# Fitting a minibinder to the side of a beta barrel

How does a protein grip a surface made largely of small side chains? The site here lies on a transferrin-binding protein B C-lobe/N-lobe beta barrel domain-containing protein from Acidobacteriota. It offers strands rich in serine and threonine, a glycine loop, scattered charges and a little nonpolar surface.

The target sequence, which may be one domain of the protein: MPNISGSFSGRATSQTTISLPDIPDHAMNLMEVTGLQKSSDEKWNEARITYWGAADLIAGNGPQRGYFVNEHPDGDRDFGTFEGKIATAGGQVTIEGNWKYAGGTGKFKGITGGGTYKGRATSPVELENSWEGTYQLTAKTQAA

The starting minibinder, 65 residues long: ILYDELSPEEQAIVWAAWKELAAKNFGPELKKAARAIMKSEKMQAVVRQLMGQNKLDTLRRVAAQ

Predicted starting complex, target first:
């Protein structure tokens, strides 16, 4: 399976945090983030990513999960899921986890694969994220 | 997003409060930022949206000290 990697600077376009009263410092967070992909592979470069994430945080630590969509310059799409964790330590907020393709269109039709991601917050609404993994493209199966 | 409607100075104040809260550093920098936030309904709305009501309540308590 071929290797692939990239990075993006993300900015929140929607975010909501709901505080829970059940235990100290418990919050649920929902966010929509957009960014522009940078990759050395031309097929992945310059896609506009949007992701939607939900997190369950105690003192800024806990699981996150969500969905991503990349809109490529030619109109093709790839999309999938992620799951991982958010960590807060020493005033730094970081994310890490795994992502997986769920599908795509055009040149990404039938794409499978996945990998890891790692990122850090650079402001209340911005992050830097890098990712890597493997993928496989299968020929479109034709129905007669 | 409400954060984008803040001036650069207001964004810096919210960012400072965010960092100090994440570090659990309840010193003079957090107090200064909290006091500024409590004088601005716009910054308070941003904090509530991004960090939740409990963090806004914490900043209110810090500002009152």
């Amino acid at each position: 399976m071929p290797n692939i990697s990239g990075s993006f600077s993300g900015r929140a376009t929607s975010q909501t945090t709901i505080s829970l009263p059940d235990i100290p410092d418990h919050a649920m967070n929902l966010m929509e983030v957009t960014g522009l992909q940078k990759s050395s592979d031309e097929k992945w470069n310059e896609a506009r990513i949007t992701y939607w994430g939900a997190a369950d945080l105690i003192a800024g630590n806990g699981p996150q999960r969500g969905y991503f969509v990349n809109e490529h310059p030619d109109g093709d799409r790839d999309f999938g899921t992620f799951e991982g964790k958010i960590a807060t330590a020493g005033g730094q907020v970081t994310i890490e986890g795994n992502w997986k393709y769920a599908g795509g269109t055009g040149k990404f039709k039938g794409i499978t694969g996945g990998g890891t991601y790692k990122g850090r917050a650079t402001s209340p609404v911005e992050l830097e994220n890098s990712w890597e993994g493997t993928y496989q493209l299968t020929a479109k199966t034709q129905a007669a | 997003i409400l954060y984008d409607e803040l001036s650069p100075e207001e964004q810096a104040i919210v960012w400072a409060a965010w960092k100090e809260l994440a570090a659990k550093n309840f010193g003079p920098e957090l107090k200064k930022a909290a006091r500024a936030i409590m004088k601005s309904e716009k910054m308070q709305a941003v904090v509530r949206q991004l960090m939740g009501q409990n963090k806004l309540d914490t900043l209110r308590r810090v500002a009152a000290q």

All structures and changes in binding here are computed, and none is confirmed by measurement. Each candidate makes a replacement in the parent, the best design so far.

## 1. D4N

Binder D4, in the opening loop, forms a salt bridge with target R11. What is the predicted effect of D4N on binding?

Negative. Asparagine only grazes target R11 and V125. It has aspartate's shape without the charge, so the lost salt bridge is the likely cost. D4 stays.

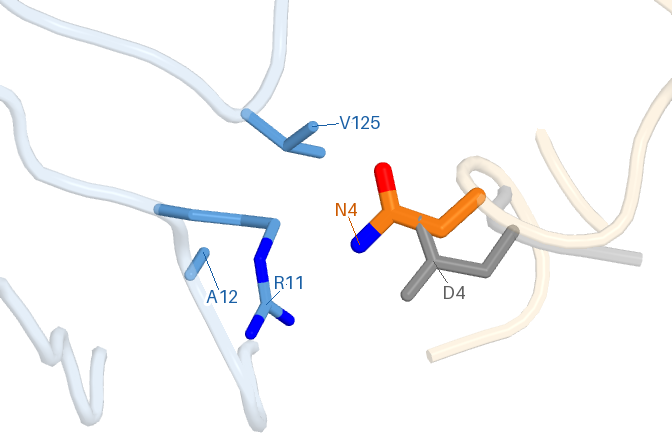
D4N, with the old side chain in gray, the new one in orange, and target R11, A12 and V125 in blue. These views use one predicted model apiece and draw its polar contacts as dashes; the text counts only contacts that most of the models share.

## 2. A23N

A23, in the binder's first helix, rests against target G90. True or false: A23N changes predicted binding very little.

False; modelled binding deteriorates. Asparagine reaches target G91 as well as G90, but a larger, polar group may fit poorly so close to this loop's backbone. The parent stands.

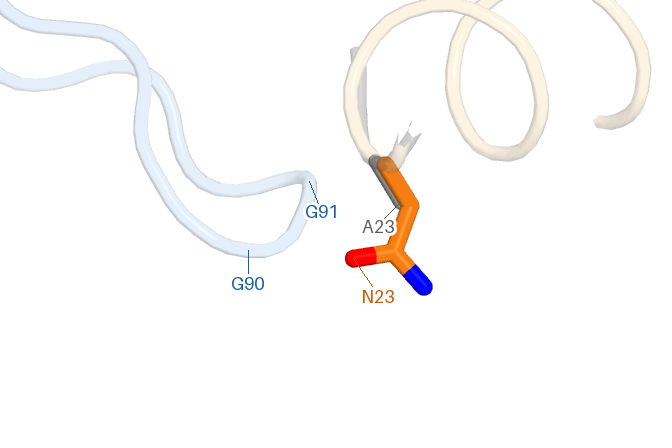
A23N beside target G90 and G91.

## 3. Q49R

Binder Q49, in helix 3, shares a backbone-to-backbone hydrogen bond with target T17. Is Q49R an upgrade over the parent?

No, it is a predicted downgrade. Arginine keeps that bond and adds one to the backbone of target Q15, so the contacts do not explain the loss. Q49 stays.

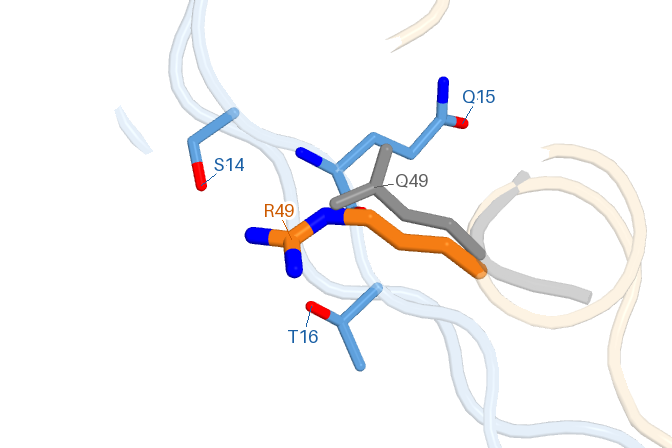
Q49R with target S14, Q15 and T16.

## 4. A23V

A23V puts a branched side chain where the binder's alanine meets target G90. What is its expected effect on binding?

Strongly negative, and alanine remains. Valine touches target G90 and G91, while binder A22 loses its contact with G91. As with asparagine, extra bulk may keep the helix from settling against the loop.

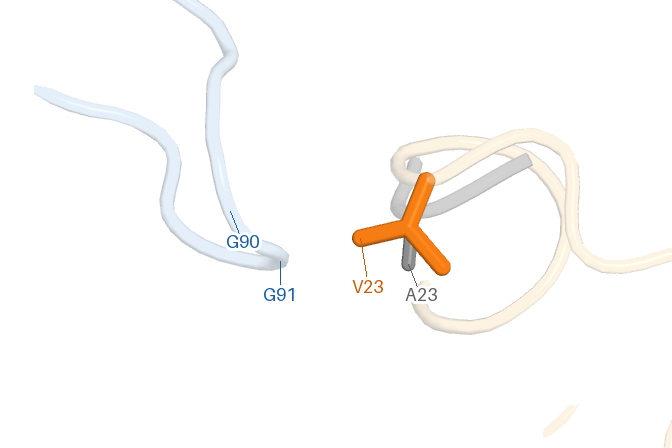
A23V next to target G90 and G91.

## 5. D4Y

D4Y swaps the binder's salt-bridge partner for target R11 for an aromatic residue. True or false: predicted binding changes very little.

True. Tyrosine lies against target R11 and V125 and hydrogen-bonds to the backbone of target A12. These contacts plausibly make up for the missing charge, as asparagine's could not. With no clear gain, the parent keeps D4.

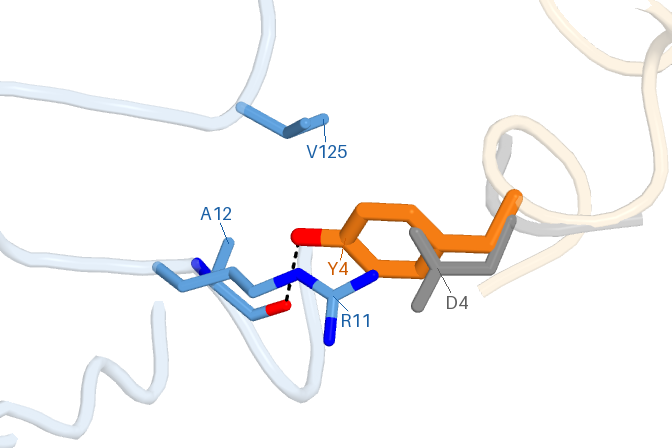
D4Y among target R11, A12 and V125.

## 6. I1M

The binder's first residue, I1, leans on target A12. Is I1M an upgrade?

Yes, binding is predicted to improve. Methionine extends along target A12, T13 and S14, and its longer, unbranched side chain probably follows the strand more easily than isoleucine does. This candidate becomes the parent.

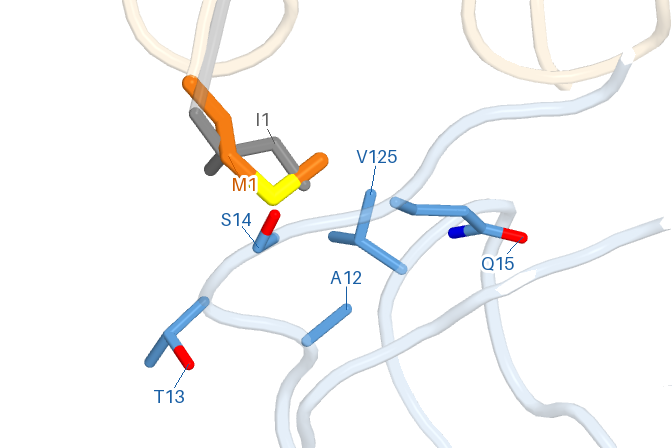
I1M with target A12, T13, S14, Q15 and V125.

## 7. Y3H

Y3, in the binder's opening loop, sits against target P124 and V125. What effect is Y3H predicted to have?

Strongly negative. The candidate cannot be placed reliably on the target, so its contacts are unknown. A smaller, more polar ring may cover the proline and valine poorly. Y3 is retained.

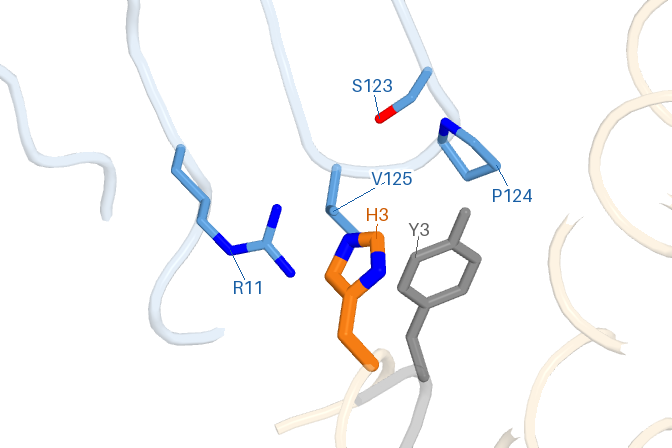
Y3H laid onto the parent's pose, near target R11, S123, P124 and V125.

## 8. M1S

Binder M1 lies along target A12, T13 and S14. True or false: M1S makes little difference to binding.

False; predicted binding deteriorates sharply. Serine only brushes target A12 and V125, and seems too short and polar to cover the strand. M1 stays.

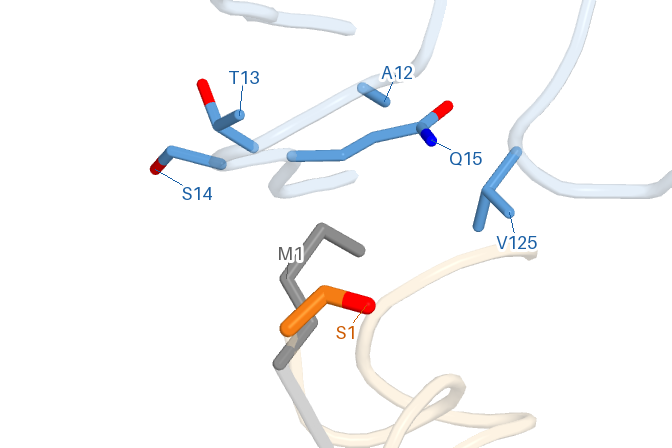
M1S beside target A12 through Q15 and V125.

## 9. M1T

M1T puts threonine in place of the same methionine, opposite target A12, T13 and S14. Does it improve on the parent?

No, it is a computed downgrade, though milder than serine. Threonine still touches the same residues, but probably buries less nonpolar surface against them. Methionine is kept.

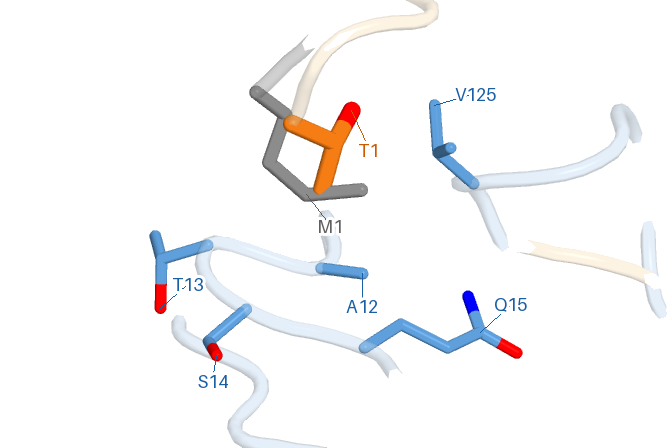
M1T alongside target A12 through Q15 and V125.

## 10. L50Y

Binder L50, in helix 3, nestles against target Q15 and V125, and its backbone hydrogen-bonds to target T17. What is the predicted effect of L50Y?

Strongly negative, so leucine stays. Tyrosine preserves those contacts, and binder Q49 gains a hydrogen bond to the backbone of target Q15, but binder M1 loses touch with target S14. The bigger ring may shift the neighboring packing, although the contacts hardly account for so large a drop.

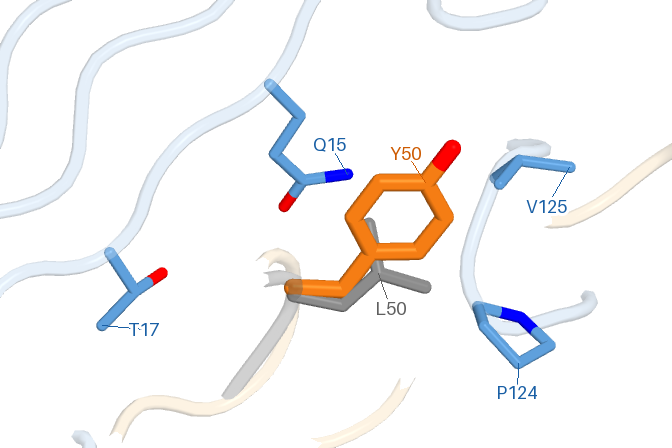
L50Y with target Q15, T17, P124 and V125.

## 11. W15H

W15, in the binder's first helix, covers target T122, S123 and P124. True or false: W15H leaves binding much the same.

False; modelled binding improves. Histidine keeps target S123 and P124 and lets go of T122. Binder W18 now reaches target S123, while binder A23 parts from target G90. The smaller ring may let the helix settle into a better position. This candidate, carrying I1M+W15H, becomes the parent.

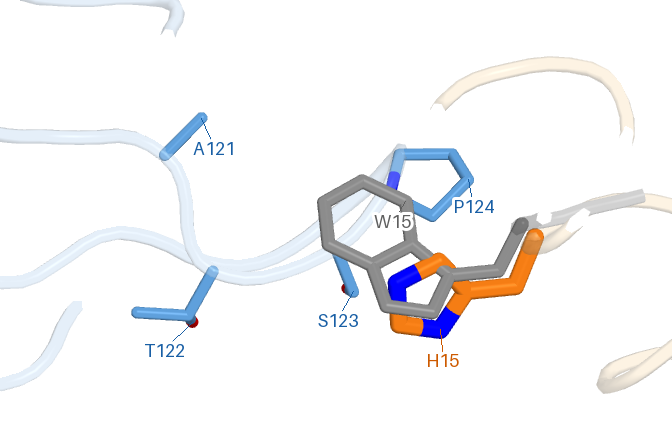
W15H beside target A121, T122, S123 and P124.

## 12. G52A

Binder G52, in the loop between helices 3 and 4, makes only glancing contact with target T17 and S19. Is G52A an upgrade?

No, it is a large predicted downgrade, with no dependable model of the complex. The loop may need backbone angles that favor glycine, or there may be no room for even a methyl group. G52 remains.

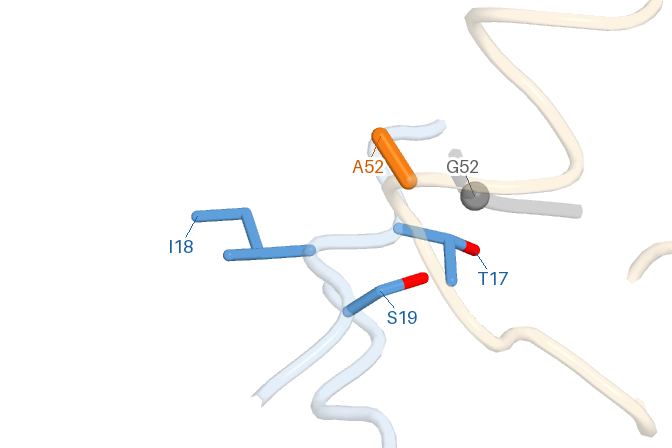
G52A laid onto the parent's pose, by target T17, I18 and S19.

## 13. Y3K

Y3K removes the binder ring that rests on target P124 and V125. What is the expected effect on binding?

Strongly negative, and the binder's placement becomes uncertain. Lysine is flexible and charged, and its result, together with histidine's, suggests that this patch prefers a broad, mostly nonpolar face. The parent keeps tyrosine.

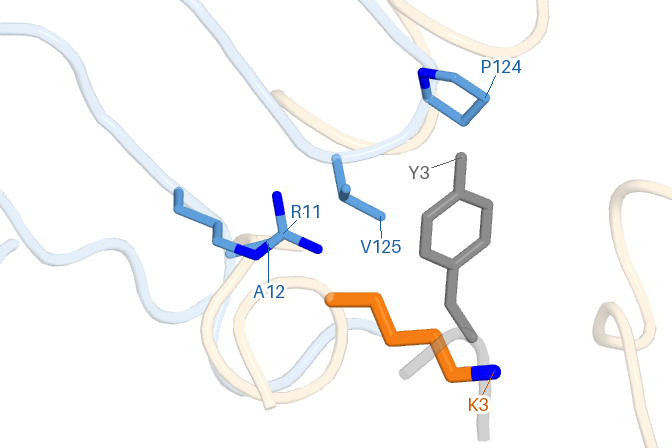
Y3K overlaid on the parent's pose, with target R11, A12, P124 and V125.

## 14. Q49M

Binder Q49 pairs its backbone with that of target T17. True or false: Q49M changes binding very little.

False; computed binding falls steeply. The backbone hydrogen bond disappears, and methionine merely skims target Q15 and T17. A side chain can apparently influence a bond that it does not make itself. Glutamine stays.

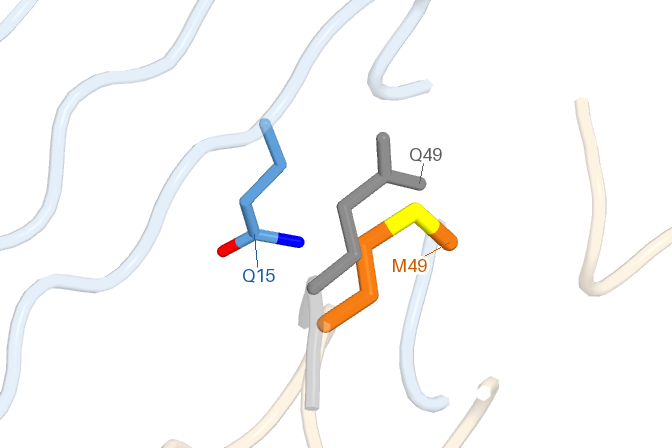
Q49M near target Q15.

## 15. G52N

G52N adds an amide side chain where the binder's glycine lightly touches target T17 and S19. Is it a step up from the parent?

No, it is predicted to be a long step down, and no trustworthy bound arrangement emerges. Asparagine often tolerates glycine-like backbone angles, so this result and alanine's may point to a lack of space. G52 is kept.

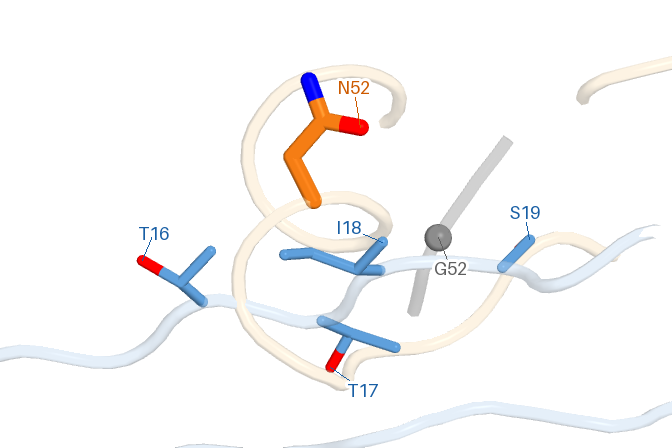
G52N overlaid on the parent's pose, beside target T16 through S19.

## 16. Q49Y

Q49Y places a ring on the binder residue whose backbone pairs with target T17. What is its predicted effect?

Strongly negative, with a complex too uncertain to show contacts. Arginine, methionine and tyrosine all trail glutamine, with arginine losing least. A flexible, polar side chain may best preserve the backbone pairing. The parent is unchanged.

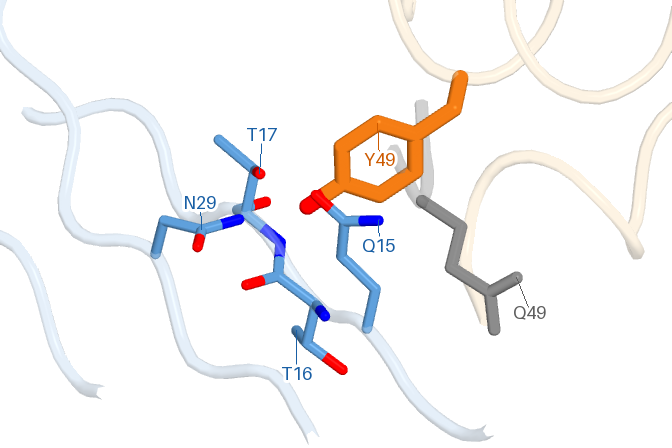
Q49Y laid onto the parent's pose, with target Q15, T16, T17 and N29.

## 17. N54S

Binder N54, in helix 4, rests on target S19 and hydrogen-bonds to it through the binder's backbone. True or false: N54S has little effect on predicted binding.

True. Serine gives up the packing but keeps the hydrogen bond, which suggests that the backbone does the useful work here. Without a clear gain, N54 stays.

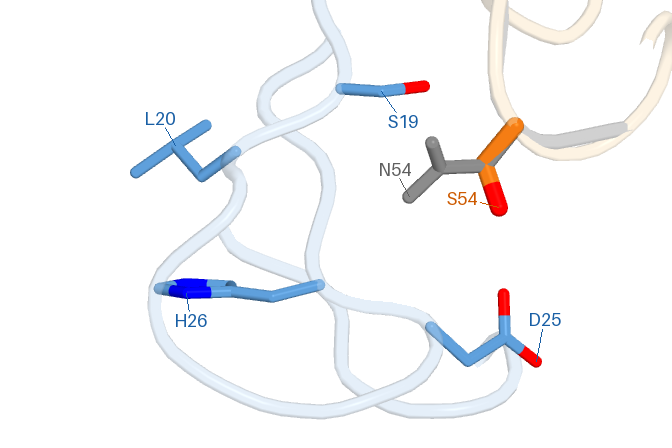
N54S near target S19, L20, D25 and H26.

## What this target wants

The best design overall is I1M+W15H, which is predicted to bind far better than the starting minibinder and has a confidently modelled interface.

Its sequence: MLYDELSPEEQAIVHAAWKELAAKNFGPELKKAARAIMKSEKMQAVVRQLMGQNKLDTLRRVAAQ

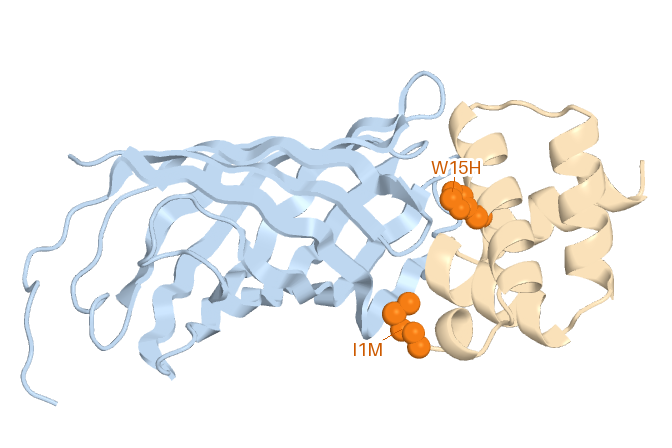
The whole final complex, with the target in pale blue, the binder in pale orange, and the I1M and W15H side chains as orange spheres.

In the binder's opening loop, the predictions favor a long, flexible, nonpolar side chain at position 1, along target A12 through S14, and tyrosine at position 3, over target P124 and V125. Binder position 4 can either pair a negative charge with target R11 or lay a tyrosine against it.

In the binder's first helix, they favor histidine over tryptophan at position 15 and a small residue at 23. Binder W18 contacts target V93, A121, S123 and P124, and binder A22 meets target G91, though neither binder position is varied.

Farther along, the modelled interface relies heavily on backbone hydrogen bonds, from binder Q49 and L50 to target T17 and from binder Q53 and N54 to target S19. An untested salt bridge joins binder K55 to target D25. Here the predictions favor glutamine at 49, leucine at 50 and glycine at 52, while 54 accepts serine as well as asparagine.

They argue against short polar residues at binder position 1, histidine or lysine at 3, removing the charge at 4 without compensating contacts, replacing glutamine at 49, and adding bulk at 23, 50 or 52.